Scientist: The target is a bacterial asparagine synthetase domain-containing protein, with this sequence: MRYLLQPIPFSVRAYSLPDLFAGKLHAVLFRKWGSRVKGRDWYDMVWFAGRHPSVSLTHLEQRMRQSGNWTEPKSLDAADLRRLLLDAVARLDIDQARAEVVPFVRDRRALDVWSAGFFTDVIGRITPASGTGDKP

The starting minibinder is: SAEELFDKLSDGLYKYAQQYLSEDKEIILMAYFEEDLEDYIDDEEEMEENIDYAVKKIKKLAEKLNQ

A model of the two together, with the target as the first chain:
């Protein structure tokens, strides 16, 4: 078995919490599993929004360009992010997402509040930032 | 596909992390793991070649977080 094609990809990178949140939002918006909804992405988004709501727009834009989901010359801004997330809420089959995440959460009662209104409130707590995430 | 492999690995790591870590640490660990592998999401061969290394790093990180 070969383990070292890129010997230091993990060891030279440190992700801030706003960068990690940006990656989670990218997953919520664009991770494709055929017809499957990955409810755990939505569950983790709720946790970030409540505990560490700052998100790096720069990192999110980088991931979106890498994945082909942001091709405009303009930079991703807060209004763009809010629009994308609200569109995702509108398309989400919440009952399907809840059923699919049940095996992967510690307390299934946390899912009882899941609704379009709940996710809309969660999105309102997200604090988009420009630049390097922690500091402008 | 790289997506299917990533999904199965993520599901397994959530279950593993839940045995040893609080929910806060589990979420951070998994977000870190997913960001580390995002560069390989479109290339199944590179994903397969880096899985064992990524799993070893995640287990080491989980041990440090559990201290």
């Amino acid at each position: 078995m070969r383990y070292l094609l890129q010997p230091i990809p993990f060891s030279v990178r440190a992700y801030s919490l706003p960068d990690l949140f940006a990656g989670k939002l990218h997953a919520v918006l664009f991770r494709k599993w055929g017809s499957r909804v990955k409810g755990r992405d939505w569950y983790d988004m709720v946790w970030f929004a409540g505990r560490h709501p700052s998100v790096s727009l720069t990192h999110l834009e980088q991931r979106m360009r890498q994945s082909g989901n942001w091709t405009e010359p303009k930079s991703l801004d807060a209004a763009d992010l809010r629009r994308l997330l609200l569109d995702a809420v509108a398309r989400l089959d919440i009952d399907q997402a809840r059923a699919e995440v049940v095996p992967f959460v510690r307390d299934r009662r946390a899912l009882d509040v899941w609704s379009a209104g709940f996710f809309t409130d969660v999105i309102g707590r997200i604090t988009p930032a420009s630049g390097t995430g922690d500091k402008p | 596909s790289a997506e299917e492999l990533f999904d199965k690995l993520s599901d397994g790591l959530y279950k593993y992390a839940q045995q040893y870590l609080s929910e806060d640490k589990e979420i951070i660990l998994m977000a870190y793991f997913e960001e580390d592998l995002e560069d390989y999401i479109d290339d199944e061969e590179e994903m397969e070649e880096n899985i064992d290394y990524a799993v070893k790093k995640i287990k080491k990180l989980a041990e440090k977080l559990n201290q």

Colleague: All the structures and binding effects we discuss are computed predictions, not measurements.

Scientist: Does E34->R + E35->D in the binder hurt or help binding?

Colleague: It hurts, by prediction, so the start remains the running best. R34 pairs with the target's D41 but faces the like charges of K24 and R31, formerly its glutamate's partners. The shorter D35 keeps a salt bridge to target R63 while losing the hydrogen bond to H59 and contact with L20. Either substitution could be responsible.

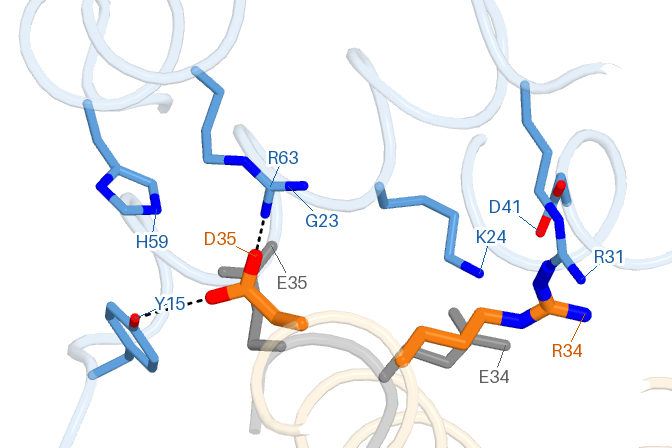
E34->R and E35->D near target K24, R31, D41, H59 and R63, with old side chains gray, new ones orange and target residues blue. Only one of the repeated predictions is pictured each time, with dashes for its possible hydrogen bonds; a bond that most other predictions lack is treated as absent in the text.

Scientist: Would swapping the running best for D7->I + E26->D + E49->R improve our hit?

Colleague: No, it's a lateral change in the predictions, and isn't kept. I7 still lies against target W33 but gives up salt bridges to R36 and K38. D26 holds target R106 and releases R40, which the binder's E34 picks up. Position 49 makes no lasting contact either way.

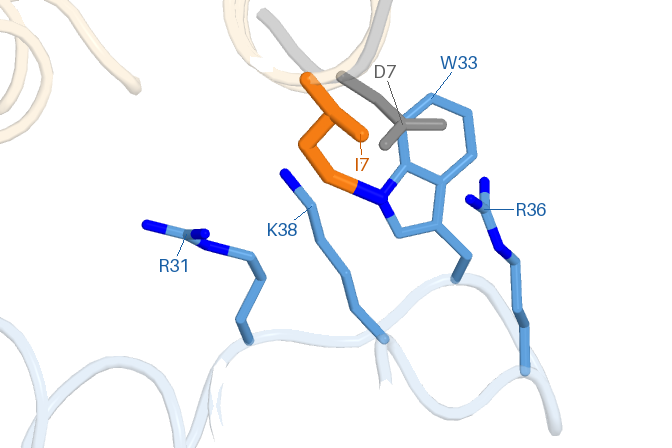
D7->I beside target W33, R36 and K38.

Scientist: Does D24->I + K56->V strengthen the binder's hold?

Colleague: No, predicted binding gets much weaker, with no reliable placement on the target. The binder's D24 had a hydrogen bond to target W47 and a salt bridge to R51, neither possible for isoleucine. Since K56 had no steady contact, I suspect position 24, though it isn't isolated.

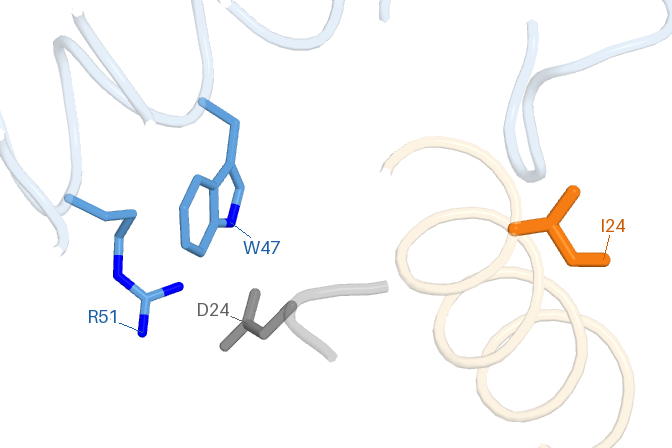
D24->I overlaid on the earlier pose, near target W47 and R51.

Scientist: Is Y14->R + L37->M a help or a hindrance?

Colleague: A predicted help, and it becomes the running best. On the first helix, Y14 leaned on target R40 and hydrogen-bonded to D44. R14 makes a salt bridge with D44 and rests against F104, while the binder's D11 switches from target K38 to R40. That charge pairing plausibly outweighs a few contacts lost nearby, although M37, with no steady target contact, could contribute indirectly.

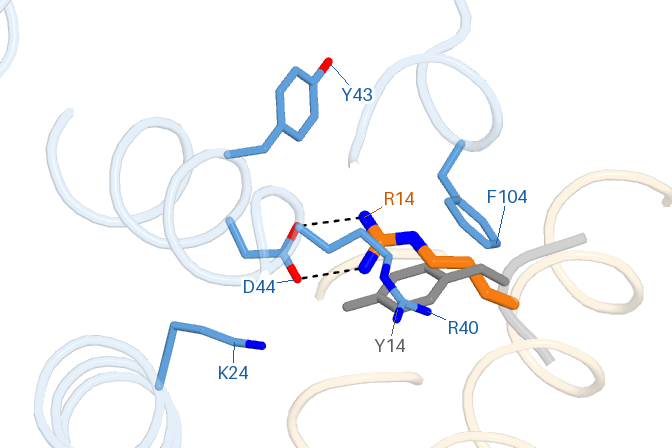
Y14->R among target R40, D44 and F104.

Scientist: Would Y20->L + N50->F be an improvement on that?

Colleague: No, a large predicted setback, leaving no trustworthy pose. The binder's N50 had a hydrogen bond to target Q6, which phenylalanine cannot make. Y20 had no regular contact with the target, but might support the binder's fold. This variant can't separate those explanations.

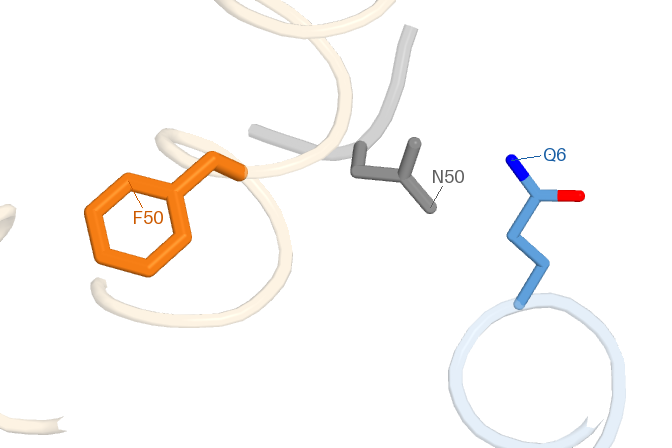
N50->F superimposed on the earlier pose, beside target Q6.

Scientist: Does D36->E + D39->E + N50->F tighten the hold?

Colleague: Yes, it strengthens predicted binding, and all three carry forward. The longer E36 reaches a hydrogen bond with target Y15, which aspartate only grazed. F50, on the third helix, trades the bond to target Q6 for aromatic contact with F10, while E39 loses the salt bridge to R63. Credit can't be divided, but F50 is acceptable here, casting suspicion on Y20->L in the previous variant.

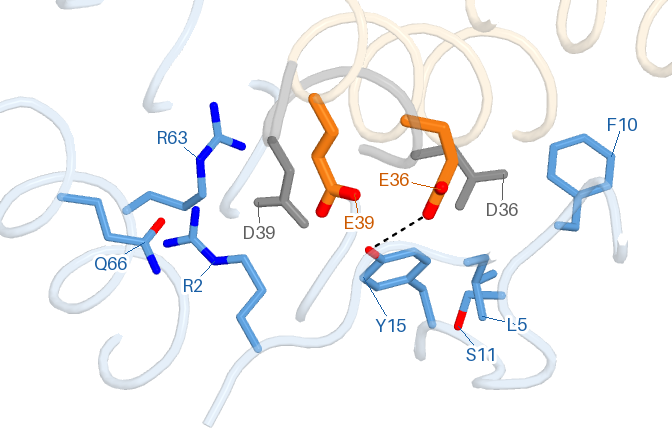
D36->E and D39->E near target F10, Y15 and R63.

Scientist: Which way does E26->D + E38->Q move binding?

Colleague: Neither way, in the model, so the running best stands. D26 preserves the salt bridge to target R106. The neutral Q38 gives up pairing with target R31 and R63, while the binder's S10 and E34 engage R40. The charge at 38 looks dispensable, at least with that compensation.

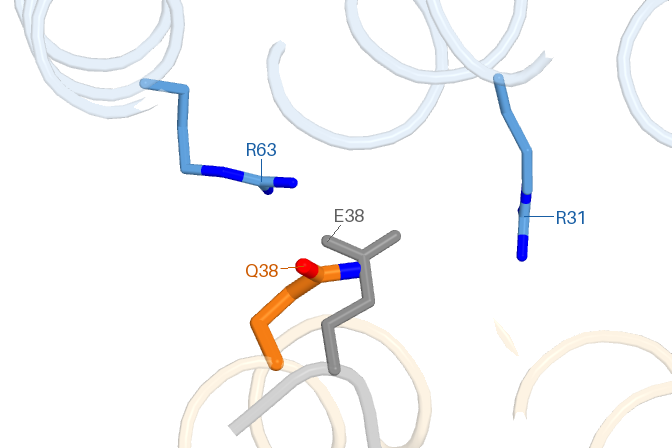
E38->Q near target R31 and R63.

Scientist: Would we gain by moving to E26->M + I27->F + E38->S?

Colleague: No, it's a predicted setback. M26 loses target R106, and S38 scarcely reaches R63. In the second helix, I27 fitted against target D44, W47 and F48; the bulkier F27 contacts Y43 instead of F48, and the binder's E23 loses its hydrogen bond to Y43. Because removing the charge at 38 was tolerated before, positions 26 and 27 are likelier causes.

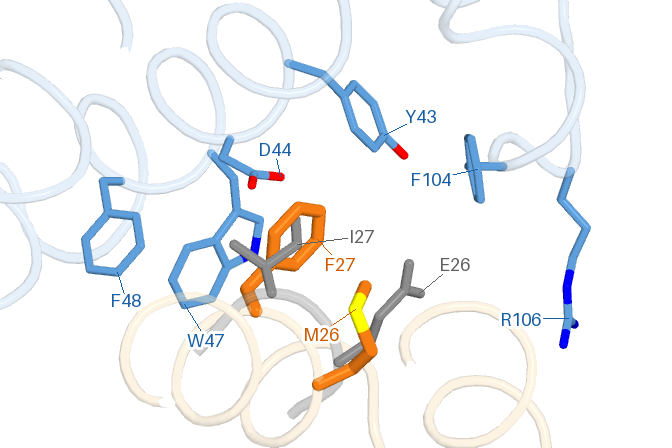
E26->M and I27->F near target Y43, W47, F48 and R106.

Scientist: Does D11->H + A31->N + E38->L give a firmer grip?

Colleague: No, computed binding gets weaker. H11 stays against target F104 but loses salt bridges to K38 and R40, and L38 loses those to R31 and R63. N31 adds hydrogen bonds to target K24 and D44, yet the binder's I27 comes away from F48. Lost charge pairing, crowding at 31, or both could explain it.

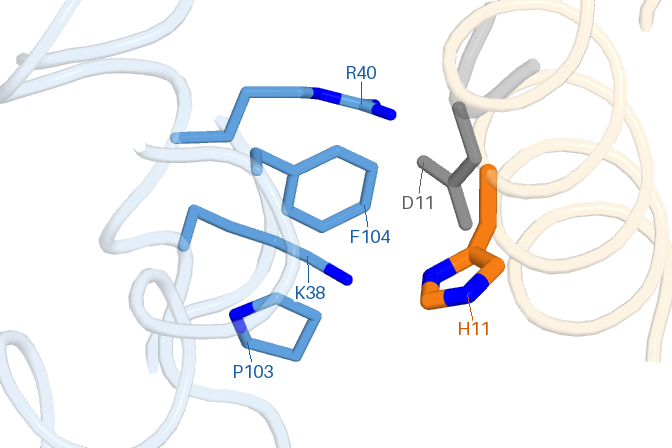
D11->H beside target K38, R40 and F104.

Scientist: Does A17->R + E23->D + I41->T help or hurt?

Colleague: It's predicted to hurt badly, and no dependable complex emerges. Only E23 had steady target contacts, hydrogen-bonding to Y43 and lying along R106. Aspartate may be too short for that, though the substitutions at 17 and 41 could also disturb the binder itself.

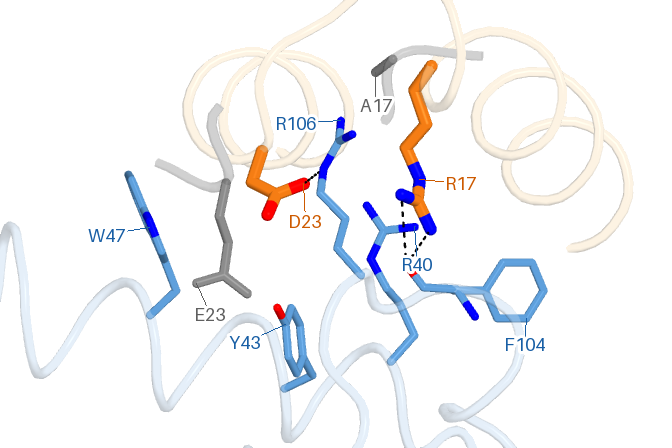
A17->R and E23->D laid over the earlier pose, near target Y43 and R106.

Scientist: Would S22->V + E36->L make a better hit?

Colleague: No, the prediction is a major setback. L36 exchanges the hydrogen bond to target Y15 for nonpolar contact with R13 and Y15, and V22, in a binder loop, loses serine's faint touch on R106. The pose shifts, pulling the binder's F6 off target R31 and W33, and its D7 off R36. The contacts don't reveal which substitution drives that.

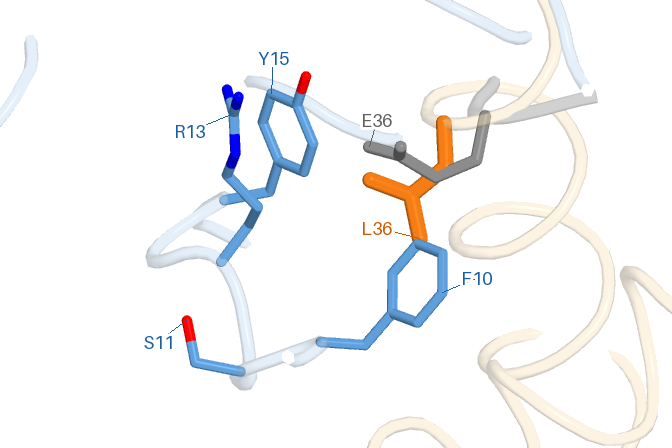
E36->L beside target R13 and Y15.

Scientist: Does S22->D + E35->R strengthen the hold?

Colleague: Yes, modelled binding strengthens, making this the running best. The contacts don't explain why. D22 only brushes target R106, as serine did. R35 retains contact with target Y15 and the hydrogen bond to H59, but replaces a salt bridge to R63 with a like-charge encounter. The binder's E36 also loses its hydrogen bond to Y15. Aspartate might stabilize the loop, but that is conjecture.

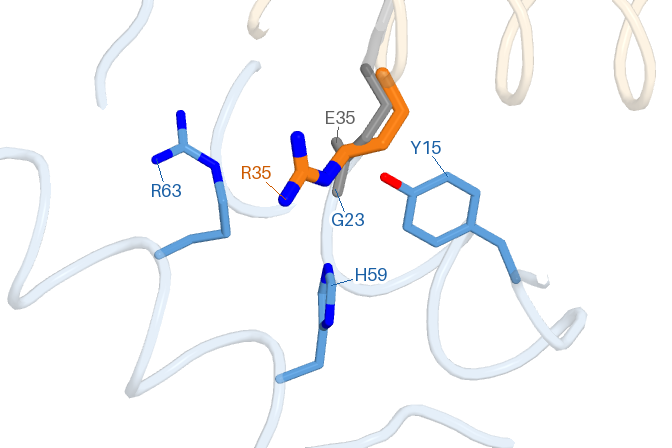
E35->R among target Y15, H59 and R63.

Scientist: Is L21->M + Y40->W helpful or harmful?

Colleague: Harmful, according to the prediction. M21 keeps the hydrogen bond to target R106, which uses the binder's backbone. W40 settles against target F10, which tyrosine hardly reached, and the binder's D7 replaces E3 against W33. Nothing there clearly accounts for the decline.

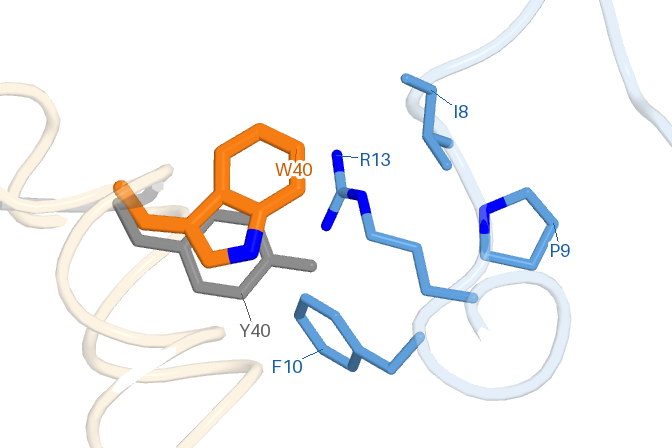
Y40->W near target F10 and R13.

Scientist: Would replacing the running best with K15->A + E36->P be a step up?

Colleague: No, a severe predicted setback, without a credible pose. The binder's K15 lay against target F104 and hydrogen-bonded to the backbone of P103, beyond alanine's reach. E36, in this running best, had a salt bridge with target R13. Proline removes that charge and may also kink the second helix.

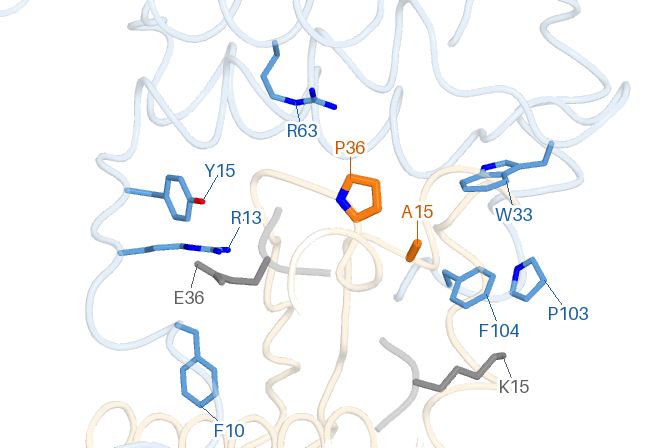
K15->A and E36->P overlaid on the earlier pose, near target R13, Y15, P103 and F104.

Scientist: Does E23->Q + R35->H + E36->F hold the target more tightly?

Colleague: No, binding is expected to be far weaker, and the pose is uncertain. The original residues hydrogen-bonded to target Y43 and H59 and paired with R13, respectively. All three lose their charge, so blame is unclear, but every replacement of the binder's E36 so far has accompanied a large drop.

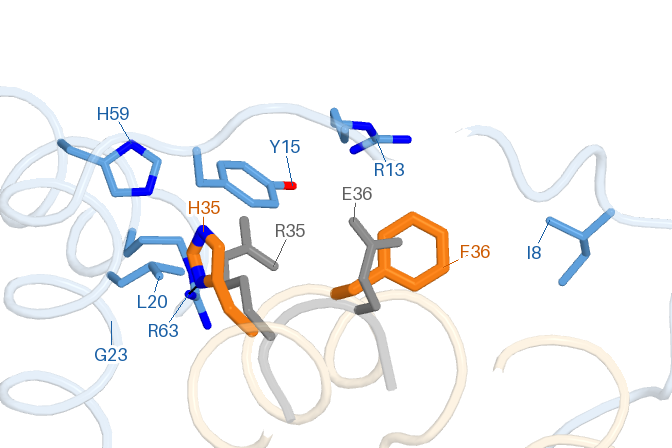
R35->H and E36->F near target R13, Y15 and H59.

Scientist: Does D11->F + A31->M work for or against binding?

Colleague: Strongly against, in the model. F11 contacts target P103 and F104 but forfeits the salt bridge to R40. M31 reaches beyond alanine's neighbors, target K24 and F48, to L20 and D44. As with asparagine there, the binder's I27 loses F48, suggesting that a larger residue at 31 wedges the helix away despite its added contacts.

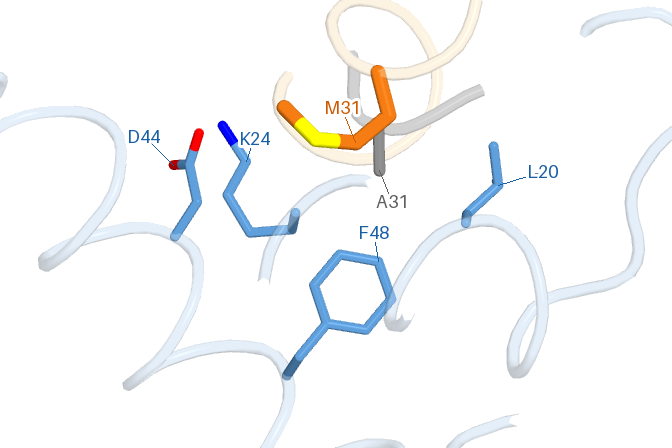
A31->M among target L20, K24, D44 and F48.

Scientist: Would I28->V + A31->I + Y53->F improve our hit?

Colleague: No, it's a large computed setback, with no convincing binding arrangement. Valine shortens a side chain that met target L17 and W47, isoleucine adds bulk where alanine met K24 and F48, and F53 removes the hydroxyl from a ring touching F10. Crowding at 31 would fit the earlier variants, but remains unproven.

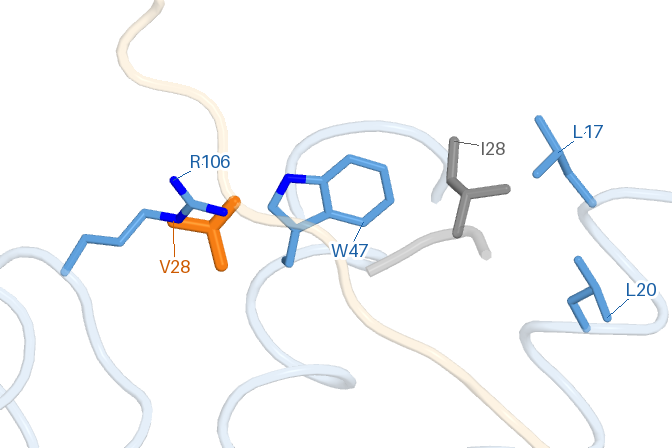
I28->V superimposed on the earlier pose, near target L17 and W47.

Scientist: Does Q18->F + E49->L strengthen binding?

Colleague: No, predicted binding stays roughly where it was, and neither is kept. F18 trades glutamine's hydrogen bond to the target's F104 backbone for contact along F104, V105 and R106, plus a bond from its own backbone to R106. L49 meets target L4 and I8. Meanwhile the binder's K15 loses its bond to P103 and D7 its pairing with R40, so gains and losses may cancel.

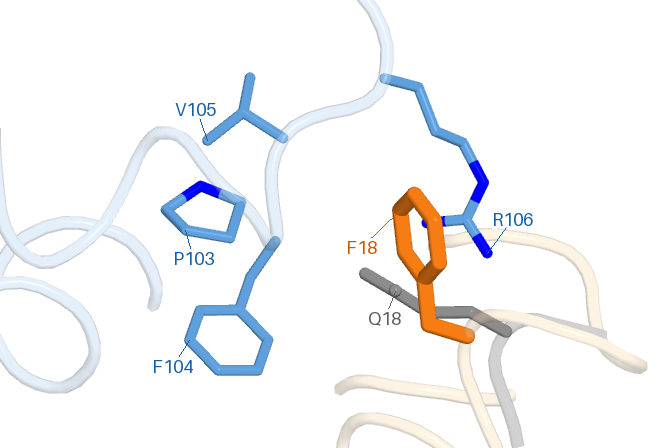
Q18->F alongside target F104, V105 and R106.

Scientist: Does D11->Q + E23->R + Y32->T hurt or help?

Colleague: It's predicted to hurt. Q11 loses the salt bridge to target R40, like the other replacements at 11. R23 still hydrogen-bonds to target Y43 but brings positive charge beside R106. The smaller T32 keeps target Y15 and loses L20. Any of these could contribute.

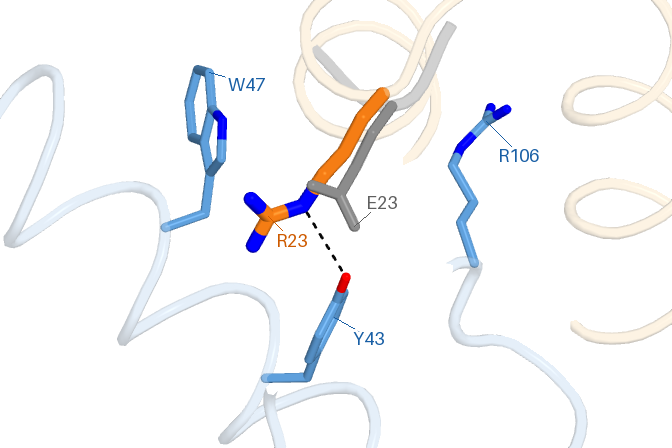
E23->R near target Y43, W47 and R106.

Scientist: Which design comes out best overall?

Colleague: The one combining Y14->R + L37->M, D36->E + D39->E + N50->F and S22->D + E35->R. Its predicted binding is far better than the start's, with a confidently modelled interface. Its sequence is: SAEELFDKLSDGLRKYAQQYLDEDKEIILMAYFEREMEEYIDDEEEMEEFIDYAVKKIKKLAEKLNQ

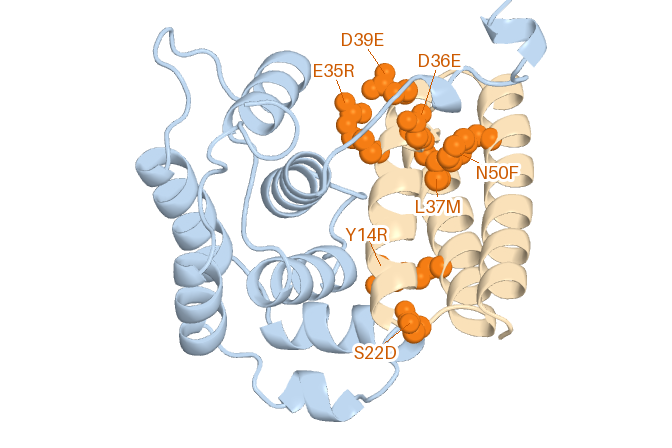
The final complex, with the target pale blue, the binder pale orange and side chains that differ from the start as orange spheres.

Scientist: So what does this target want from a binder?

Colleague: The predictions favor a snug nonpolar center flanked by charge pairs, though every variant combined substitutions, so individual preferences are inferences. The center is the binder's I27, I28, a small A31 and an aromatic Y32, covering target L17, W47, F48, Y15 and L20. Aromatic F50 and Y53 cover target F10.

On the first helix, they favor an acid at 11 for target R40, arginine at 14 for D44, and lysine at 15 for P103 and F104. On the second, they favor glutamate at 23 for target Y43, aspartate at 24 for W47 and R51, either acid at 26 for R106, and glutamate at 34 for K24 and R31 and at 36 for R13. Arginine at 35, alongside aspartate at 22, is favored for unclear reasons. Binder positions 7, 18, 38 and 49 look more forgiving.

The predictions argue against enlarging 27 or 31, removing the acids at 11, 24 or 36, and replacing Y20 merely because it seems idle. Extra contact with the target often fails to compensate for disturbing the existing fit.